# Interface edits in a nanobody against a Pseudonocardia NIPSNAP family protein

The target was a NIPSNAP family protein from Pseudonocardia.

Target sequence: MLFELREYTVVPGRLPALIARFNDHTLGLFDKHGFDVAFMSHTEFGENSLGEVVYAVRRESYQQMQDGWSKFLADPEWQRVKADSERDGPLNGAVRRRLLNTAPFDAGREA

Starting nanobody, numbered sequentially along the chain: QVQLVESGGGLVQAGGSLRLSCAASGFAFMINSSAWFRRAPGKEREFVAAITIFSGRIYYADSVKGRFTISRDHAKNTVSLQMNSLRPEDTAVYYCAASFIESLEPYLEKNYDYWGQGTRVTVSA

Predicted starting complex, target first:
């Protein structure tokens, strides 16, 4: 099973605004574009706990992931939401991605 | 593994234009940012322009602002550099670079994991 793990470093002081954008707009747009969000979180304690959003999307294939992002990034509603929310500057800094595959552990892991 | 191949270099007179392209293959779907760097004869490699995919941010070196335009075609996994109003000091080997992260410091070479072999641009007086 494939997961796309995404880690957003938040611009200092902008965490509430980034969380609001996810809640008010981004999660609905993920649903619109068929993204299977496994979890949405922020880093409460540990490294980067001053501002980090971490979420994972279950992916059927690398092509499905690419096509999904192509459509999402081209959506005028997303473009408007991003422009409006970043009127006073960016909300996030670094964005990291990991593609995770559970297949090496599938033997004996049927629950 | 990502492989990057630049094209579009050549000889052009001052005031002219060129468009460079960078084609990405392999795990190109993992690229979060793309950049152009250049190395003039006898000089260190320097930053030219960068574009981030998910945040949509675009950066230029001061020496090329207003003359160069970076763009990306996400569907084709290509990044382009439109170079207008070329000057002899723009003569260099131009390198495409890519990273799996979006950094706040896109001008730093250390932030790019994959590099093309370069395409030569020569601007004659």
């Amino acid at each position: 099973m494939l997961f796309e793990l995404r880690e957003y470093t938040v611009v200092p002081g902008r965490l509430p605004a980034l969380i609001a954008r996810f809640n008010d707009h981004t999660l609905g747009l993920f649903d619109k574009h068929g993204f299977d969000v496994a979890f949405m979180s922020h880093t409460e304690f540990g490294e980067n706990s001053l501002g980090e959003v971490v979420y994972a999307v279950r992916r059927e294939s690398y092509q499905q992931m690419q096509d999904g992002w192509s459509k999402f990034l081209a959506d005028p509603e997303w473009q408007r939401v991003k422009a409006d929310s970043e009127r006073d500057g960016p909300l996030n800094g670094a964005v990291r991605r990991r593609l995770l595959n559970t297949a090496p552990f599938d033997a004996g892991r049927e629950a | 593994q990502v492989q990057l191949v630049e094209s579009g270099g050549g000889l052009v007179q001052a005031g002219g234009s060129l468009r460079l392209s960078c084609a990405a293959s392999g795990f190109a779907f993992m690229i979060n940012s793309s950049a152009w760097f250049r190395r003039a004869p006898g000089k260190e490699r320097e930053f030219v322009a960068a574009i981030t995919i998910f945040s949509g941010r675009i950066y230029y070196a001061d020496s090329v602002k207003g003359r160069f335009t970076i763009s990306r075609d996400h569907a084709k996994n290509t990044v382009s550099l439109q170079m207008n109003s070329l000057r002899p000091e723009d003569t260099a080997v131009y390198y495409c670079a890519a990273s799996f992260i979006e950094s706040l410091e896109p001008y730093l070479e250390k932030n790019y994991d994959y590099w093309g072999q370069g395409t030569r641009v020569t601007v004659s007086a």

All structures and effects on binding were computed predictions, presumably reasonable but never measured.

## 1. E102R

E102R was predicted to be a large loss for binding. In the starting design, the first baseline, CDR3 residue Glu102 lay against target Val95 and shared a backbone-to-backbone hydrogen bond with it. The candidate could not be placed reliably. A long cation may be unwelcome beside a target strand that carries Arg96 and Arg97.

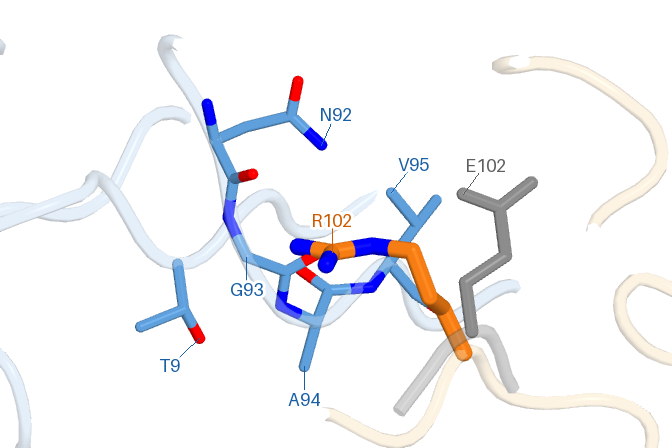
E102R overlaid on the baseline pose, with the old side chain gray, the new one orange and target residues, including Ala94 and Val95, blue. Each close-up shows one of several predicted models, with close polar atoms joined by dashes; the text follows the consensus of the predictions, so the two can differ.

## 2. I101L+E102L

With I101L+E102L installed, the nanobody was predicted to be a far inferior binder. Its CDR3 residues Ile101 and Glu102 had rested on target Arg96 and Val95, respectively, but the two leucines yielded no dependable complex. Removing an acid near target arginines may have mattered, although neither edit was isolated.

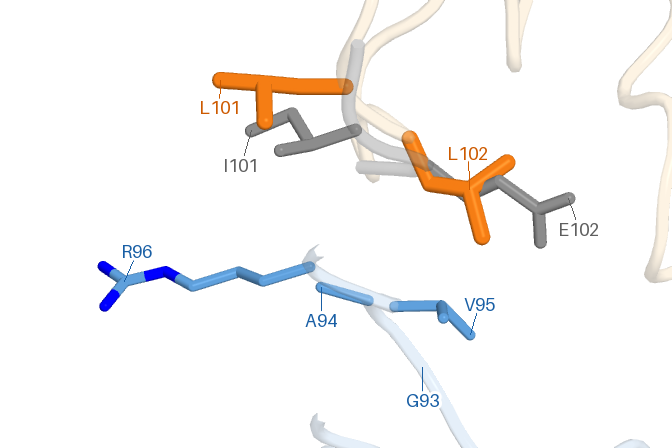
I101L+E102L beside target Gly93 through Arg96.

## 3. F29Y+F54W

Relative to the baseline, F29Y+F54W gave a poorer predicted binder. In CDR1, Tyr29 kept the contacts of Phe29 with target Tyr62, Met65, Gln66 and Leu99. In CDR2, Trp54 retained target Arg6, Trp69, Leu73 and Arg97 and added Val95. However, binder Asn32 lost its hydrogen bond to target Val95, binder Glu102 rearranged its own, and binder Ile101 left target Arg96. One or both larger side chains may have displaced the neighboring loops.

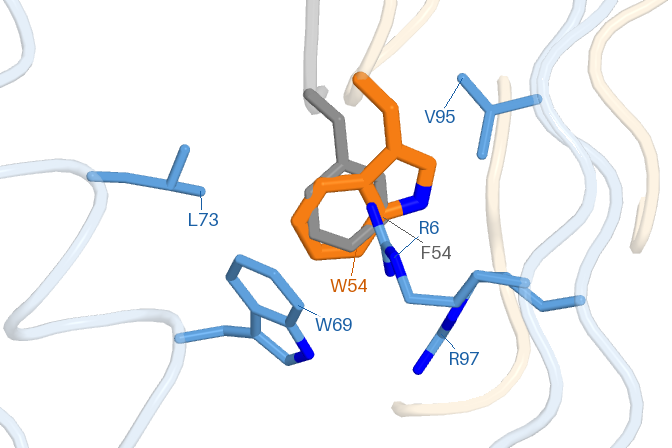
F54W among target Arg6, Trp69, Leu73, Val95 and Arg97.

## 4. N32W+R57Y

Predicted binding by the N32W+R57Y candidate trailed far behind the baseline. Asn32 in CDR1 had hydrogen-bonded to target Val95 and Arg97, while Arg57 in CDR2 had touched target Pro90 and bonded to the Asn92 backbone. No reliable arrangement emerged with the aromatic replacements, either of which may have been too bulky.

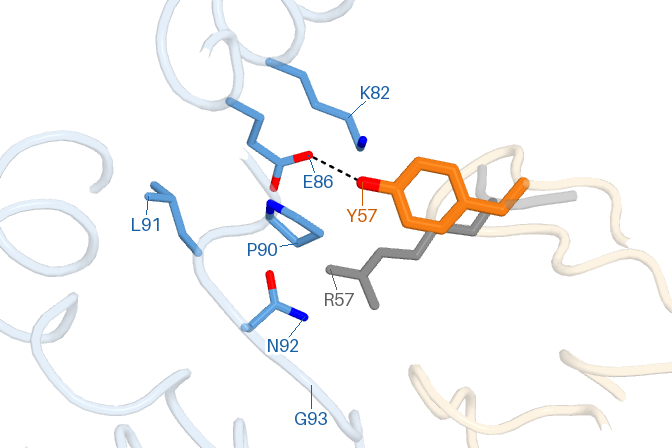
R57Y near target Lys82, Glu86 and Pro90 through Gly93.

## 5. I101Q+K110R

For I101Q+K110R, the computed strength of binding grew, and both CDR3 edits entered the baseline. Where Ile101 had leaned on target Arg96, Gln101 hydrogen-bonded to the backbone of target Arg97. Binder Phe54 also reached target Val95, although binder Asn32 and Leu104 lost contacts. Binder position 110 made no lasting contact before or after, so an amide satisfying the target backbone was the likelier, though unisolated, cause.

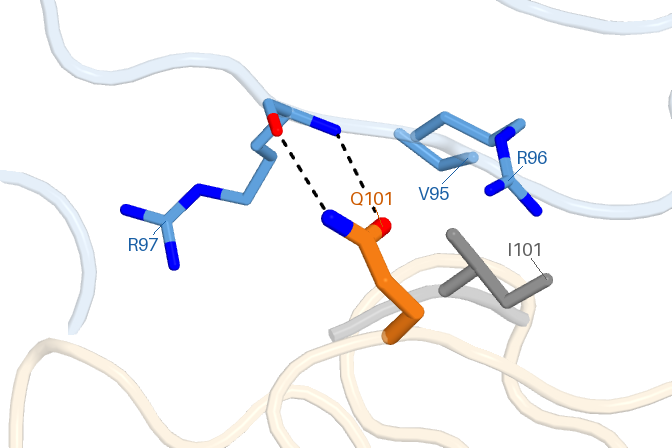
I101Q beside target Val95, Arg96 and Arg97.

## 6. F29M

F29M was a large modelled loss for binding. Binder Met29 still touched target Gln66 and kept its backbone hydrogen bond to target Arg97, but gave up Tyr62, Met65 and Leu99. A narrow, flexible chain apparently could not span this largely hydrophobic patch between helix and strand as the phenyl ring had.

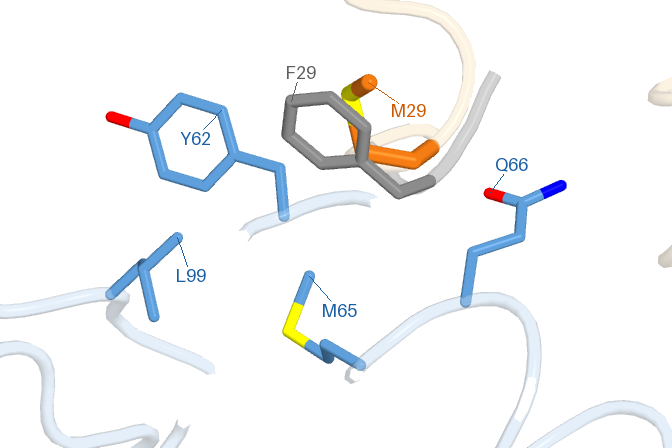
F29M near target Tyr62, Met65, Gln66 and Leu99.

## 7. S55P+R57D

With S55P+R57D in CDR2, the nanobody was expected to bind far less well. The backbone of binder Ser55 had hydrogen-bonded to target Lys82, and binder Arg57 had engaged target Pro90 and Asn92. The candidate's placement was uncertain. Proline may have distorted the loop, or aspartate may have been repelled by nearby target Glu86.

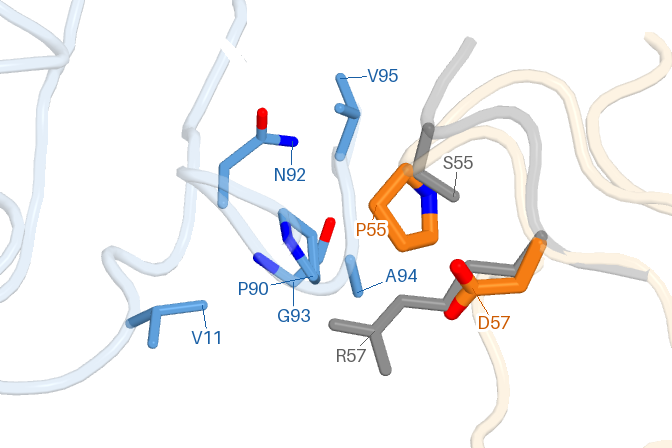
S55P+R57D overlaid on the baseline pose near target Pro90 and Asn92 through Val95.

## 8. I53V

Compared with the baseline, I53V gave a roughly equivalent predicted binder and was not kept. Both side chains at this CDR2 position only grazed target Leu73, so shortening it by one carbon probably removed little useful packing.

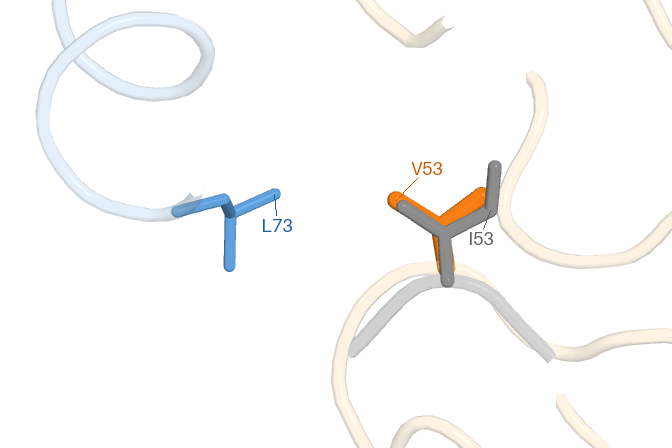
I53V beside target Leu73.

## 9. N32S+L104V

Modelled binding by N32S+L104V surpassed that of the baseline, and both edits were carried forward. Binder Asn32 had pressed against and hydrogen-bonded to target Arg97, whereas Ser32 only brushed it in this model. In CDR3, Val104 lightly touched target Ala94, where Leu104 had no longer held a steady contact. These contacts did not explain the gain.

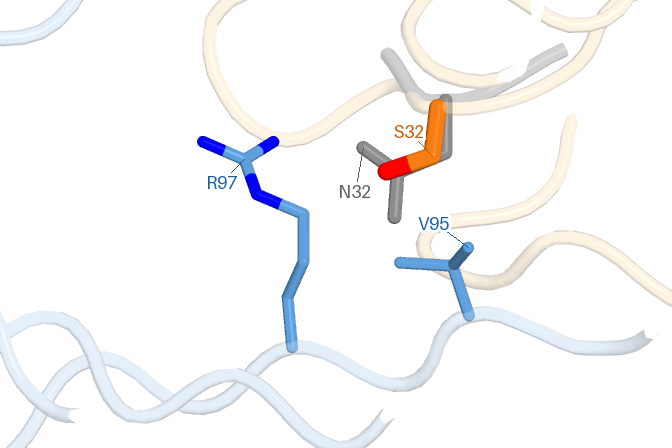
N32S beside target Val95 and Arg97.

## 10. R57L

For R57L, predicted binding strengthened, and the candidate became the baseline. Binder Leu57 gave up the arginine's hydrogen bond to the backbone of target Asn92, but kept Pro90 and added Gly93. Proline and glycine offer small, uncharged surfaces, so this target loop plausibly suited a compact aliphatic group better than a long, charged one.

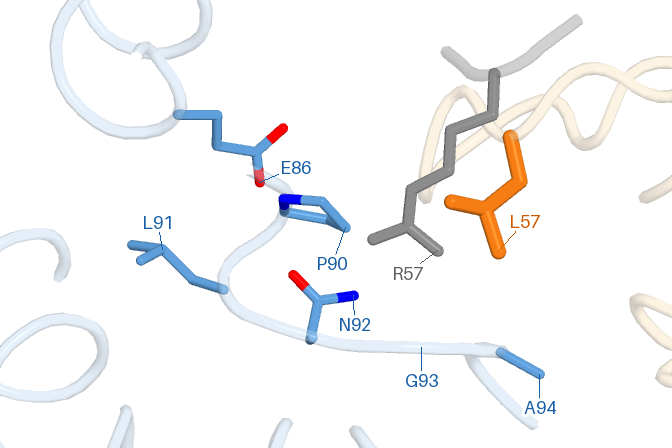
R57L near target Glu86 and Pro90 through Ala94.

## 11. F54M+Q101I

F54M+Q101I was a large computed loss for binding. Binder Phe54 had nestled among target Arg6, Trp69, Leu73, Val95 and Arg97, while binder Gln101 had touched target Arg96 and bonded to the Arg97 backbone. Without both the ring and the amide, no trustworthy complex was obtained, and their contributions could not be separated here.

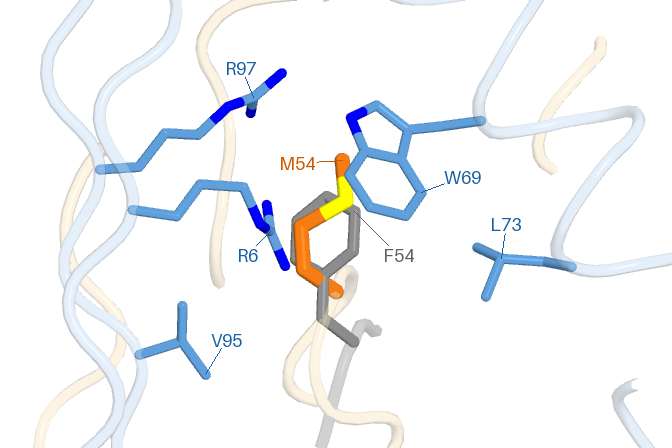
F54M among target Arg6, Trp69, Leu73, Val95 and Arg97.

## 12. F29L

With F29L installed, the nanobody was predicted to be an inferior binder. Its Leu29 still met target Tyr62, Met65, Gln66 and Leu99 and preserved the backbone hydrogen bonds, although binder Phe54 slipped off target Val95. Leucine may have reached the same partners while covering them less fully than a flat ring.

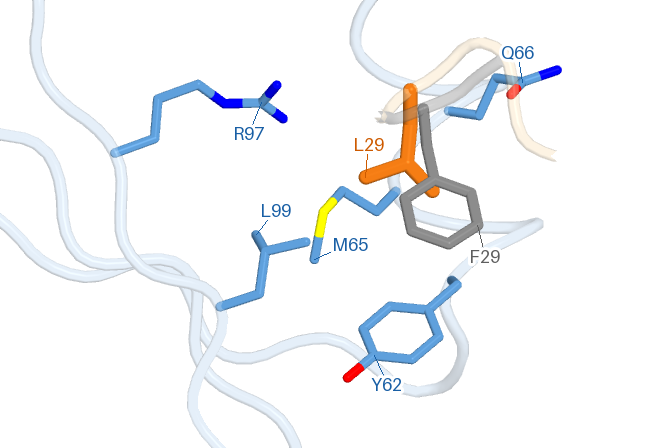
F29L near target Tyr62, Met65, Gln66, Arg97 and Leu99.

## 13. F54R+V104D

Relative to the baseline, F54R+V104D made a far poorer predicted binder, with no well-defined position on the target. Replacing binder Phe54 would have directed a positive charge toward target Arg6 and Arg97, a plausible source of repulsion. Binder Val104 had only skimmed target Ala94, but a penalty from aspartate could not be excluded.

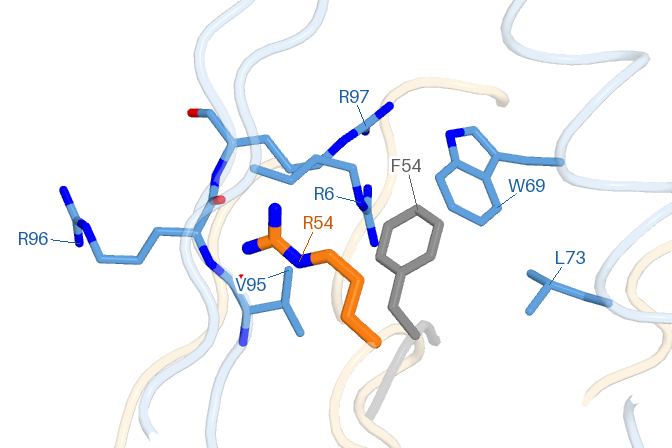
F54R overlaid on the baseline pose near target Arg6, Trp69, Leu73 and Arg97.

## 14. F29Y+Q101S

Computed binding by F29Y+Q101S resembled that of the baseline, which was retained. Binder Tyr29 touched only target Tyr62 and Gln66 and lost its backbone hydrogen bonds. Binder Ser101, like glutamine, met target Arg96 and bonded to the Arg97 backbone, suggesting that a small polar residue could fill that role. New contacts from binder Ser55, Phe100 and Glu102 may have offset the losses.

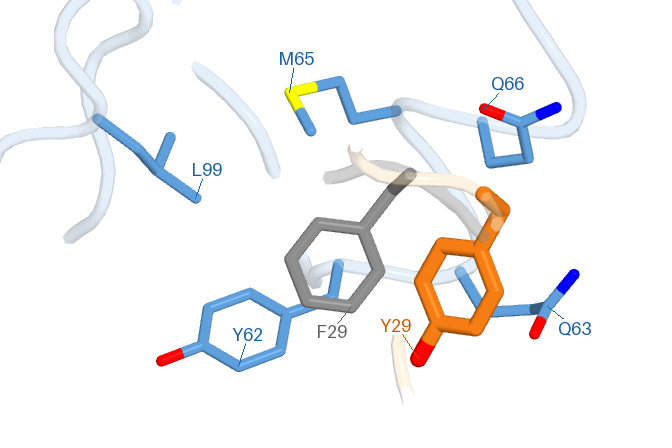
F29Y near target Tyr62, Gln63, Met65, Gln66 and Leu99.

## 15. S55I

For S55I, the predicted strength of binding shrank. Binder Ile55 kept the backbone hydrogen bond to target Lys82 and added packing against Pro90, Ala94 and Val95. In CDR1, Met30 gained contacts, but Phe29 lost target Gln66 and Leu99. The added bulk may have shifted the nanobody, trading a valuable anchor for less useful packing.

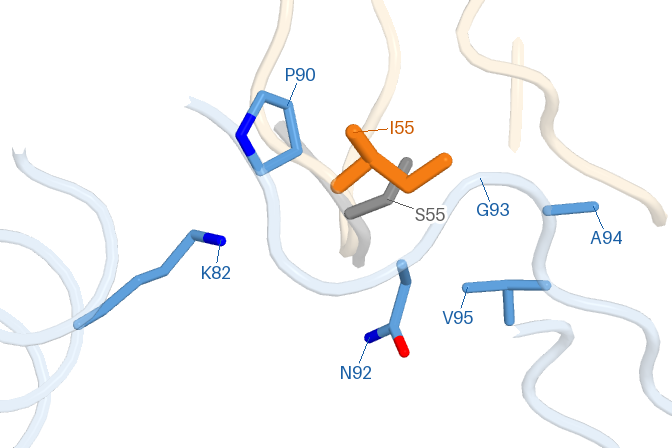
S55I near target Lys82, Pro90, Ala94 and Val95.

## 16. F54M

F54M alone was a large predicted loss for binding. Binder Met54 retained target Arg6, Trp69, Leu73 and Val95 but lost Arg97. Aromatic faces can interact favorably with arginine, which may explain why hydrophobicity was insufficient. This edit could thus account for much of the loss in candidate 11.

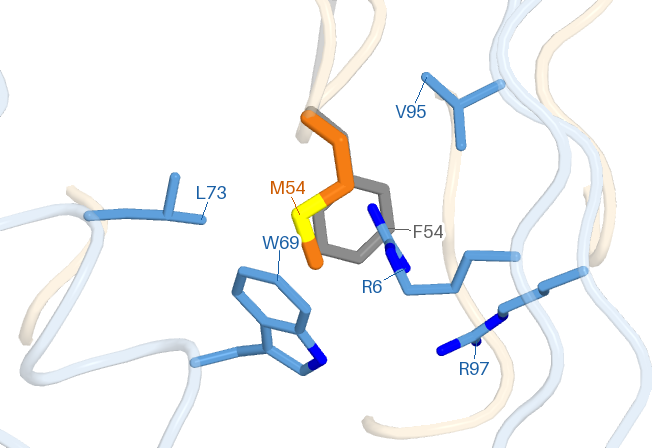
F54M beside target Arg6, Trp69, Leu73, Val95 and Arg97.

## 17. I53F+E102D

With I53F+E102D installed, the nanobody was modelled as a far inferior binder. Its Phe53, like isoleucine, scarcely reached target Leu73. Binder Asp102 kept target Ala94 and bonded backbone to backbone with Val95, but no longer packed against that valine. Binder Phe29, Phe54 and His74 also lost contacts. Either the shorter acid or the larger ring could have unsettled the interface.

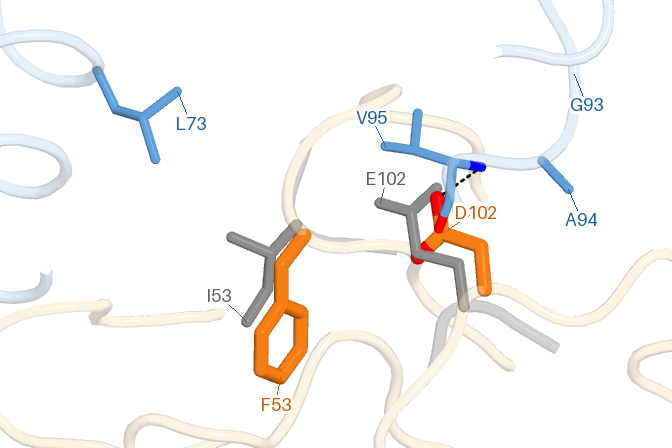
I53F+E102D near target Leu73, Gly93, Ala94 and Val95.

## Final design and target preferences

Candidate 10 was the best overall, carrying N32S+R57L+I101Q+L104V+K110R. It was predicted to bind far better than the starting design, through a confidently modelled interface.

Final sequence: QVQLVESGGGLVQAGGSLRLSCAASGFAFMISSSAWFRRAPGKEREFVAAITIFSGLIYYADSVKGRFTISRDHAKNTVSLQMNSLRPEDTAVYYCAASFQESVEPYLERNYDYWGQGTRVTVSA

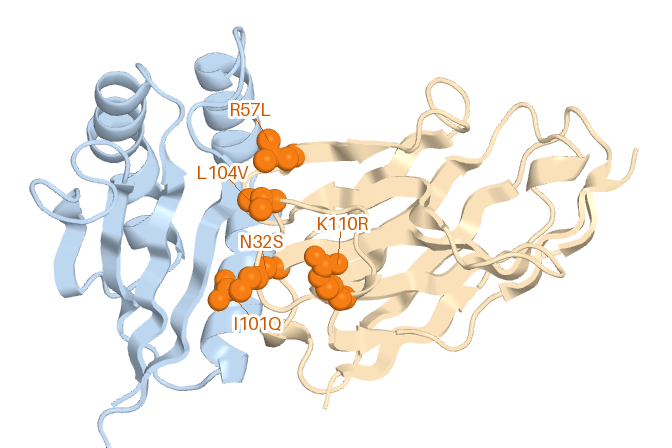
The final complex, with the target pale blue, the binder pale orange and side chains that differ from the start as orange spheres.

The predictions favored phenylalanine anchors at binder positions 29 and 54. The first covered target Tyr62, Met65, Gln66 and Leu99, and the second sat among target Arg6, Trp69, Leu73, Val95 and Arg97. In CDR2, they also favored a small serine at 55 and an aliphatic leucine at 57, the latter against target Pro90 and Gly93.

Along the target strand, the favored design combined packing with hydrogen bonds. Binder Phe100 lay on target Arg97 and Leu99, while binder Gln101 and Glu102 bonded to the backbone of target Arg97 and Val95, respectively. Binder Ser32 also bonded to target Arg97 in the final model, although both Ser32 and Gln101 arrived in paired edits. Framework His74 and Asn77 held the target helix around Ser70.

The predictions disfavored methionine at either anchor, leucine at binder position 29 and isoleucine at 55, and every candidate that replaced binder Glu102 fared far worse. With less certainty, because the edits were paired, they also argued against tryptophan at 32, tryptophan or arginine at 54, proline at 55, and tyrosine or aspartate at 57.